# A nanobody against a helix and its neighboring loops

A surface of small side chains and exposed backbone gives a binder little to grip. This site on a C-type lectin domain-containing protein from oysters (Ostreidae) posed that problem: an alanine-rich helix lay beside loops mixing valines, serines and basic residues. All structures and changes in binding described here were computed, not measured.

Target sequence: MIKIVIVLVALTTFASTERVCNDGWVPYNNQCYLFSTSADNFANAVAICSGEGSNLVEVRTAEEEAWIWLQSLIRRFKILWIGLTDVVNQNKYVYPSSGRKPIYTNWEKGQPQIGTNEDCAALQSGSRKWHDYPCNRKMHYICKKPAKHYV

Starting nanobody: QVQLQESGGGLVQPGGSLRLSCSASGSDFRIYAAGWYRQALGKQRELVANISSSGSTDYIDSVKGRFTISRDNAKNMVYLQMNSLKPEDTAVYFCNALVILYDGIPRLALYWGQGTQVTVSS

This is the structural model for those sequences.
């Protein structure tokens, strides 16, 4: 008596994991970026980005910054907020979302200015360098969140 | 963690006044900046007023001269005095606060209240 063992052939699905961004968001390196259409102060930029389920962009690498800089030139942003501030502990710039110091920095020589009321960091498009500014100044900004996986 | 609670909403006739309050509660925090937002039926939430850590204020044009934002840091309170109310001010009003948390590595976090209804109608 021959026992026939039915081996179920598993269908291999070629479902690729896709990373996508919502309408109006720009994909880059598995992230989604939203470029502001208006200028706002630092606190409002943080709040707006949070309302989008995202963060004010926290620049992590030179490669990310180069891409952000190019996007800012295309949009004619002269200056933009980056998610870096010393409001928690004067002269200690940290990412606002985590409180951690950045590994990558790109401060202009002599920046940030010590002992000033300029507690928020911005990227200047002309120099490609960071400066600190008064946090109530209105600037363009960028929101960032991870791209969604579709499985 | 921090919780925000709005109060002081209600029904008022045109030209009337309301005072909204936002109470922040929790441990090991400080309010850095705060704001009032509103959302009318069928519309997106919009900024109304904000107040910085130094007490500097900013308003949208439609409320300038009628609304005043203020804060009491000792009580962790944020207020919105609304005078000369108009039917177009009818909305759910939300407070938010960007706070400094000290319950670990000091950091910033944003909190929202649940909202309070303001209705301006005869």
């Amino acid at each position: 008596m021959i026992k026939i063992v039915i081996v179920l052939v598993a269908l291999t699905t070629f479902a690729s994991t896709e990373r996508v961004c919502n309408d109006g968001w720009v994909p880059y390196n598995n992230q989604c970026y939203l470029f502001s259409t208006s200028a706002d102060n630092f606190a409002n930029a943080v709040a707006i980005c949070s309302g989008e389920g995202s963060n004010l962009v926290e620049v992590r690498t030179a490669e990310e910054e180069a891409w952000i800089w190019l996007q800012s030139l295309i949009r004619r942003f002269k200056i933009l907020w980056i998610g870096l501030t010393d409001v928690v502990n004067q002269n200690k710039y940290v990412y606002p979302s985590s409180g951690r110091k950045p590994i990558y920095t790109n401060w202009e020589k002599g920046q940030p200015q010590i002992g000033t009321n300029e507690d928020c960091a911005a990227l200047q498009s002309g120099s490609r360098k960071w400066h600190d500014y008064p946090c109530n100044r209105k600037m363009h900004y960028i929101c960032k969140k991870p791209a969604k996986h579709y499985v | 963690q921090v919780q925000l609670q709005e109060s002081g909403g209600g029904l008022v006739q045109p030209g009337g006044s309301l005072r909204l309050s936002c109470s922040a509660s929790g441990s090991d925090f400080r309010i850095y900046a705060a704001g009032w937002y509103r959302q009318a039926l069928g519309k997106q939430r919009e900024l109304v007023a904000n107040i910085s850590s130094s007490g500097s204020t900013d308003y949208i044009d439609s409320v300038k001269g009628r609304f005043t934002i203020s804060r009491d840091n000792a009580k962790n309170m944020v207020y919105l005095q609304m005078n000369s109310l108009k039917p177009e001010d009818t909305a759910v009003y939300f407070c938010n606060a960007l706070v400094i948390l000290y319950d670990g590595i000091p950091r910033l976090a944003l909190y929202w209240g649940q909202g309070t209804q303001v209705t301006v109608s005869s």

Residues are numbered sequentially along each chain, not by an antibody scheme. Each round was compared with the parent sequence, the best design up to that point.

## CDR2 and the rim of the site

Round 1 introduced D58N in the binder's CDR2, a mutation predicted to improve binding greatly. The starting nanobody had no reliable docked position, whereas this variant did. The mutation removed a negative charge, but N58 made no lasting contact with the target, so the contacts left the gain unexplained. D58N was carried forward.

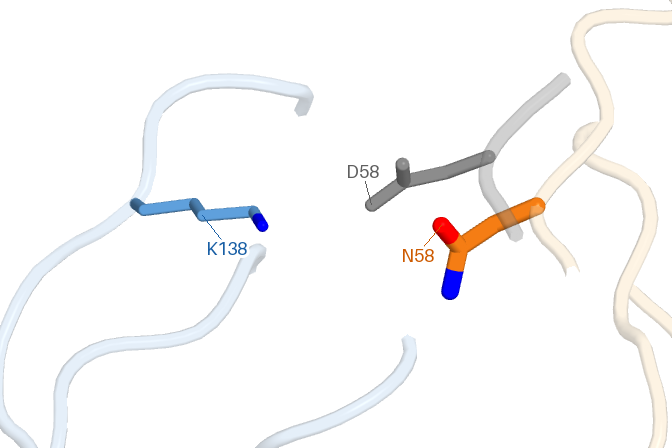
D58N near the target's K138, with the old side chain gray, the new one orange and target residues blue. The close-ups each come from a single predicted structure, whose polar contacts are dashed; a bond that most other predictions lack is treated as absent in the text.

Round 2 combined S53R/N58D/I105R, and the predicted result was much poorer binding. The restored D58 formed a salt bridge with the target's K138, while R53, like the serine before it, found no steady partner. R105 kept isoleucine's contact with the target's G99 but brought a positive charge near its R100. The salt bridge evidently could not rescue the combination.

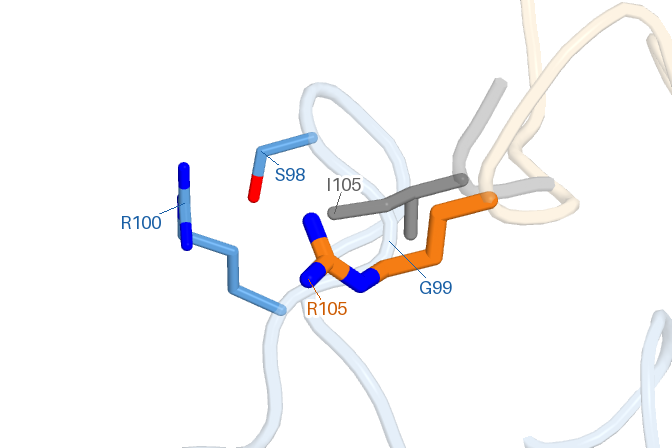
I105R beside the target's S98, G99 and R100.

After I105R alone, in round 3, the modelled binder held on far more loosely than the parent sequence. The CDR3 arginine lay against both G99 and R100 of the target. Repulsion between the two arginines plausibly outweighed the added contact in this setting.

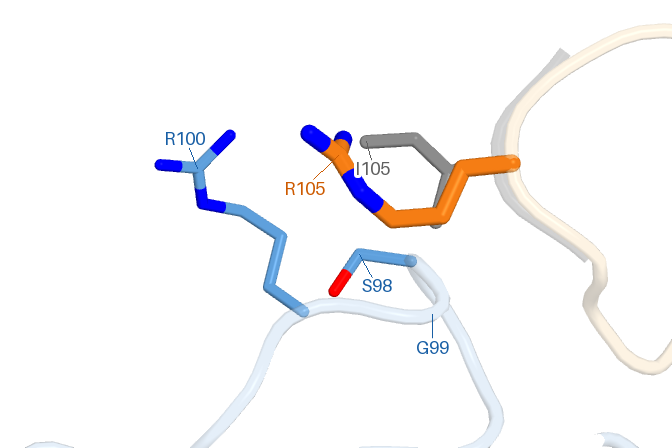
I105R with target residues S98, G99 and R100.

## The target's V87, V88 and N44

Round 4 evaluated I100V in CDR3, and predicted binding matched that of the parent sequence. Valine rested on the target's V88 as isoleucine had, suggesting that the extra carbon was dispensable. Elsewhere, the binder's R30 gained a hydrogen bond to the backbone of V87, and its Y32 and S53 reached E118, with no net benefit. I100 was retained.

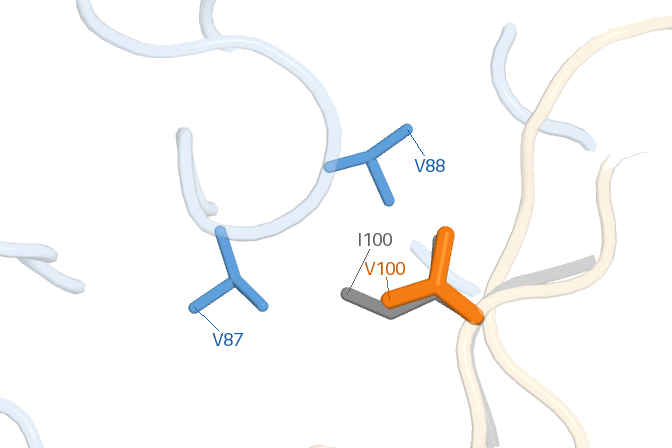
I100V near the target's V87 and V88.

With N50F/Y102K/P106G, in round 5, predicted affinity fell steeply, and no dependable pose remained. The binder's N50 had hydrogen-bonded to the target's N44, which a phenylalanine side chain cannot do. P106 had rested on V88, and glycine offered neither its nonpolar ring nor its rigidity. Y102 had lacked a steady contact, but no single mutation could be blamed.

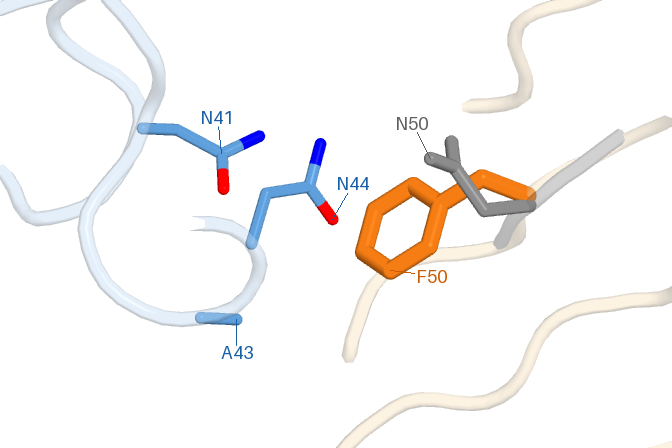
N50F near the target's N41, A43 and N44, with the variant laid onto the earlier design's pose.

Round 6 made Y32L/Y102L/L108M, which was predicted to compromise binding severely. The binder's Y32, in CDR1, had covered the target's A43 and V87. Its L108 had touched V88 and P96 and shared a backbone hydrogen bond with P96. The variant could not be placed with confidence, although all three replacements were hydrophobic, so shape may have mattered more than nonpolar character alone.

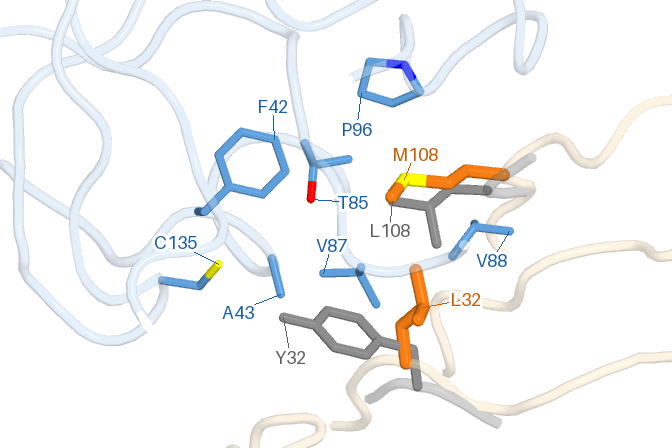
L108M and Y32L among target residues including A43, V87, V88 and P96.

## The target's G99 and R100

For I105E, in round 7, the prediction was much poorer binding. Glutamate might have paired with the target's R100, yet isoleucine's contact with G99 gave way to no credible pose at all. Charge complementarity alone was apparently not enough here.

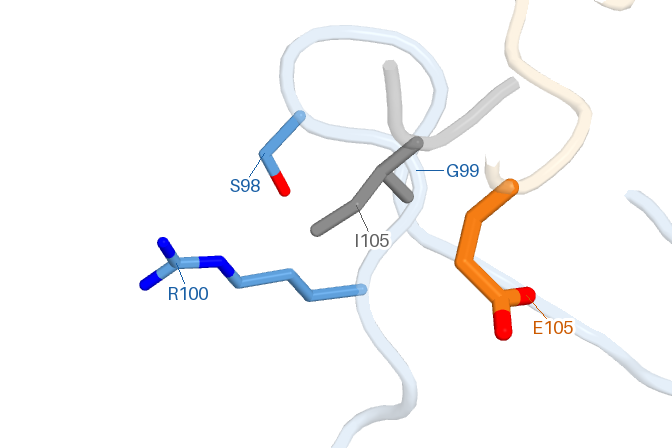
I105E next to the target's S98, G99 and R100.

After I105F, in round 8, the binder was expected to hold the target more loosely, a clear though less severe loss. The ring extended the contact from the target's G99 to R100 without adding charge. Touching more of this loop did not bring a better fit.

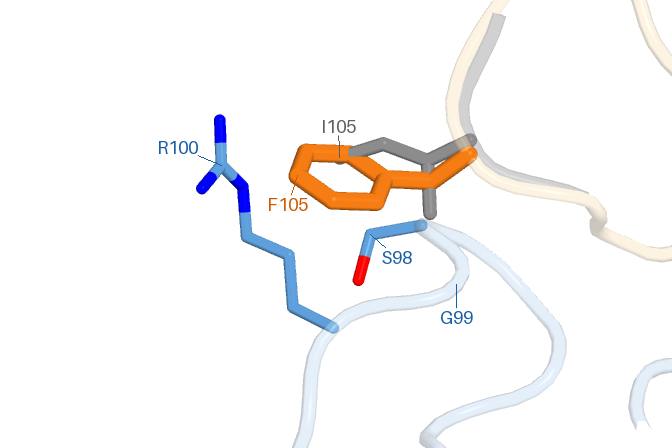
I105F alongside the target's S98, G99 and R100.

Round 9 evaluated I105W, and the variant was computed to bind far more weakly. Where isoleucine had sat on the target's G99, tryptophan yielded no trustworthy pose, perhaps because its large ring system was hard to accommodate. The parent sequence still carried only D58N.

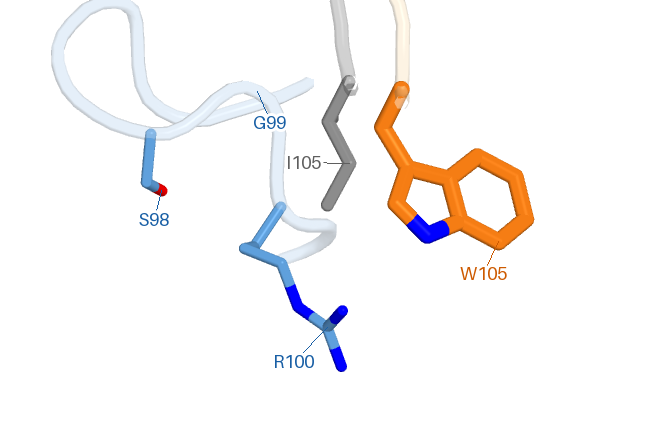
I105W at the target's S98, G99 and R100.

## The face of the helix

With S53R/I105R/L110P, in round 10, predicted affinity rose sharply. The binder's L110 had lain on A47 and S50 of the target helix, and proline sat on V46 and S50 instead. The binder's Y37 and N96 now met A47, its L108 moved from V88 to V87, and its Y32 left A43. R53 only grazed V87, while R105 lay on G99 and R100, still close to a like charge.

Both arginines had appeared in the unfavorable combination of round 2, so one reading was that the compact proline reseated the binder in a way that accommodated them. L110P was never tested alone, however, and the credit belonged to the set. All three mutations entered the parent sequence.

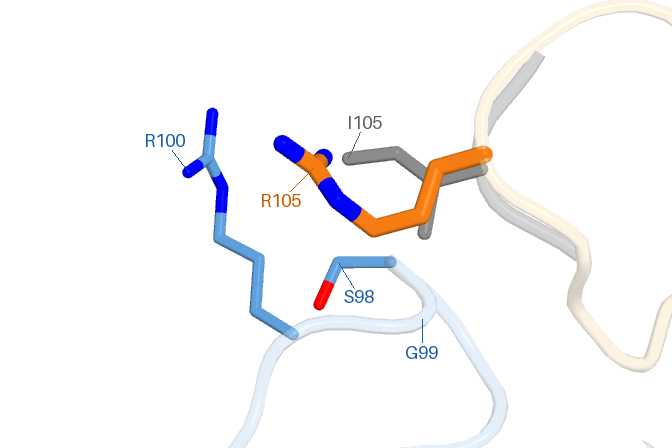
I105R near the target's S98, G99 and R100.

Round 11 introduced Y32L/N96D/R105K, which was expected to impair binding heavily. The mutations altered the binder's contacts with V87, A47 and the G99–R100 loop, respectively, and left no convincing pose. A charged aspartate against the methyl group of the target's A47 may have been costly, but its effect was not isolated.

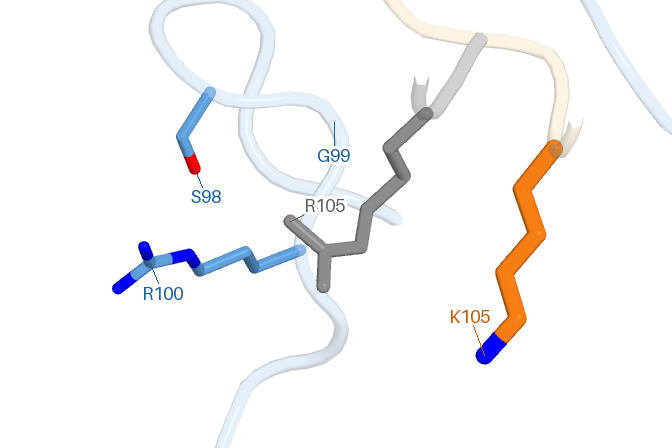
R105K with the target's S98, G99 and R100.

The predicted verdict on L98P, in round 12, was much poorer binding. The CDR3 leucine had covered the target's A43 and V46, whereas proline kept no steady contact. The pose shifted, separating the binder's Y37 from A47 and breaking its N50 hydrogen bond to N44. Leucine's reach, or its freer backbone, probably helped hold the binder on the helix.

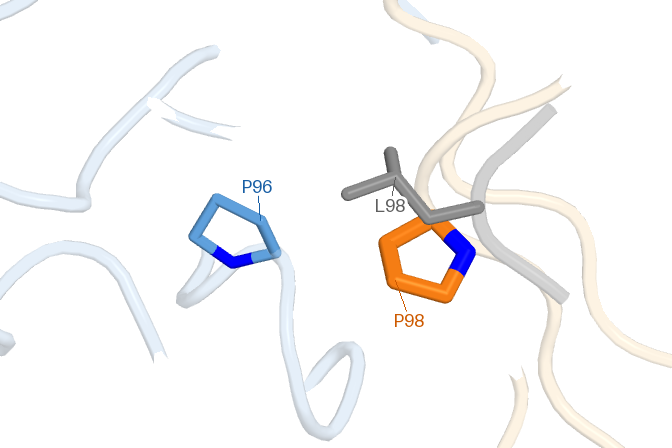
L98P and the target's P96, with the old binder laid onto the new pose.

After P110Y, in round 13, the modelled hold on the target was far looser. Tyrosine traded proline's contact with V46 for A47, keeping S50, and the binder's Y37, N96 and W112 all lost A47. A new salt bridge from R53 to the target's E118 did not compensate. Like the original leucine, tyrosine seemed to occupy space that several other residues could otherwise share.

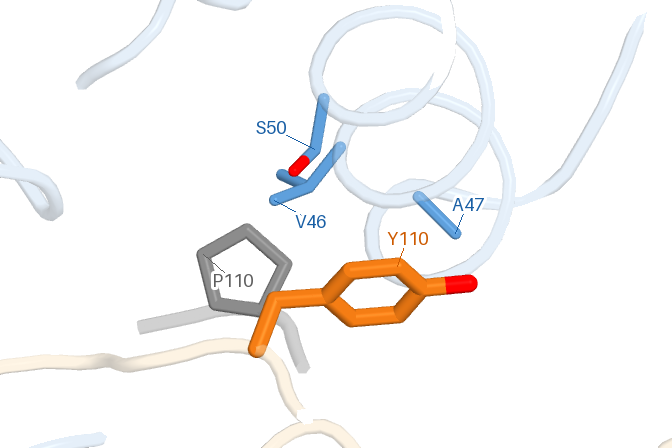
P110Y against the target's V46, A47 and S50.

## Across the helix and loops

Round 14 evaluated R105K alone, and this binder was predicted to bind much more weakly. Lysine kept the charge but only brushed the target's G99 and R100, where arginine had packed. The binder's L108 regained V88, but its L98 lost V46. In this setting, arginine's flat guanidinium group may have supplied a fit that lysine could not.

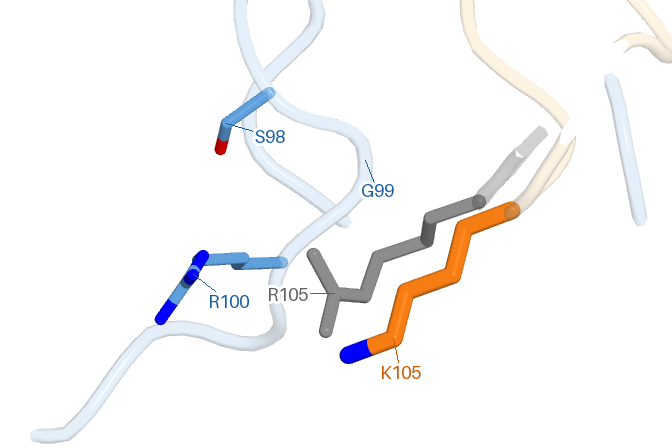
R105K beside target residues S98, G99 and R100.

With Y32K/L98M/P106L, in round 15, computed affinity dropped steeply, and the binder had no reliable placement. Three nonpolar contacts were altered together: Y32 with the target's V87, L98 with A43 and V46, and P106 with V88. Their separate contributions remained unknown.

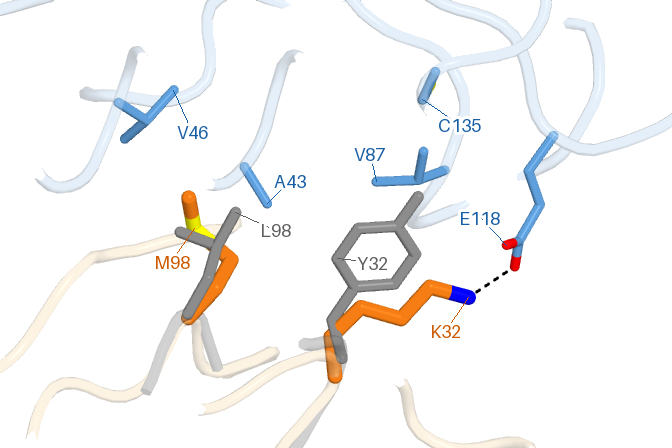
Y32K and L98M near target residues including A43, V46 and V87.

Round 16 made N58Q/R105Y/R107Y, which was predicted to weaken binding greatly. Q58 hydrogen-bonded to the target's N41, where N58 had only skimmed K138. Y107 added S97 to arginine's contact with S98, and Y105 removed the like-charge pairing with R100 but lost G99. These contacts did not readily explain so large a loss.

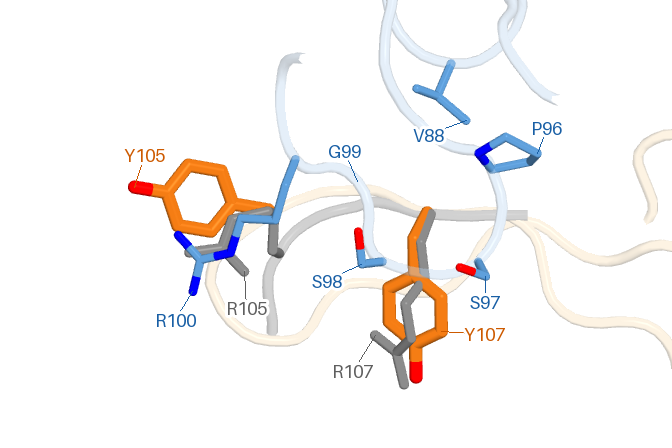
R107Y and R105Y along the target loop from P96 to R100.

## What the site asked of a binder

The best design came from round 10. It carried S53R/D58N/I105R/L110P and had a confidently modelled interface, with predicted binding far better than at the start.

Final nanobody: QVQLQESGGGLVQPGGSLRLSCSASGSDFRIYAAGWYRQALGKQRELVANISRSGSTNYIDSVKGRFTISRDNAKNMVYLQMNSLKPEDTAVYFCNALVILYDGRPRLAPYWGQGTQVTVSS

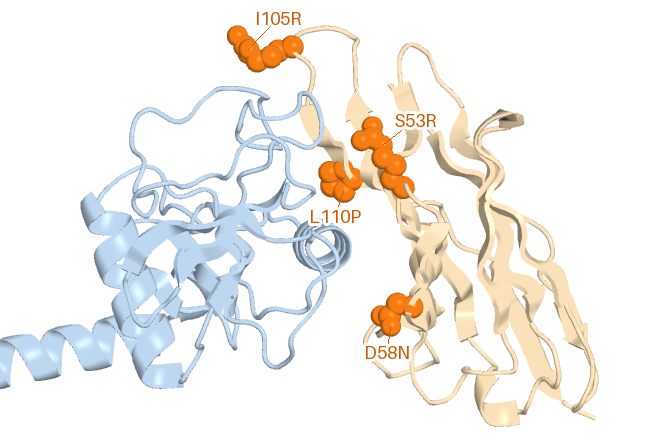
The whole final complex, with the target pale blue, the binder pale orange and side chains that differ from the start as orange spheres.

At the target helix, the predictions favored a close, largely nonpolar fit. The binder's L98 covered A43 and V46, its compact P110 met V46 and S50, and its Y37, N96 and W112 shared A47. Hydrogen bonds ran from Y37 and N50 to the target's N44, against which L47 also rested, and from W112 to S50.

At the target loops, the favored design placed Y32 and L108 on V87, and P106 and a branched aliphatic residue at position 100 on V88. L108 also made a backbone hydrogen bond to P96, and R107 lay along S98. Several of these residues were changed only in groups or not at all, so their individual requirements stayed uncertain.

Binder position 105 depended on context: isoleucine was preferred at first, while arginine worked alongside R53 and P110. The predictions argued against aspartate at 58, proline at 98, tyrosine at 110, and glutamate, lysine or aromatic residues at 105. They favored preserving the shared fit around the helix over adding an isolated salt bridge or hydrogen bond.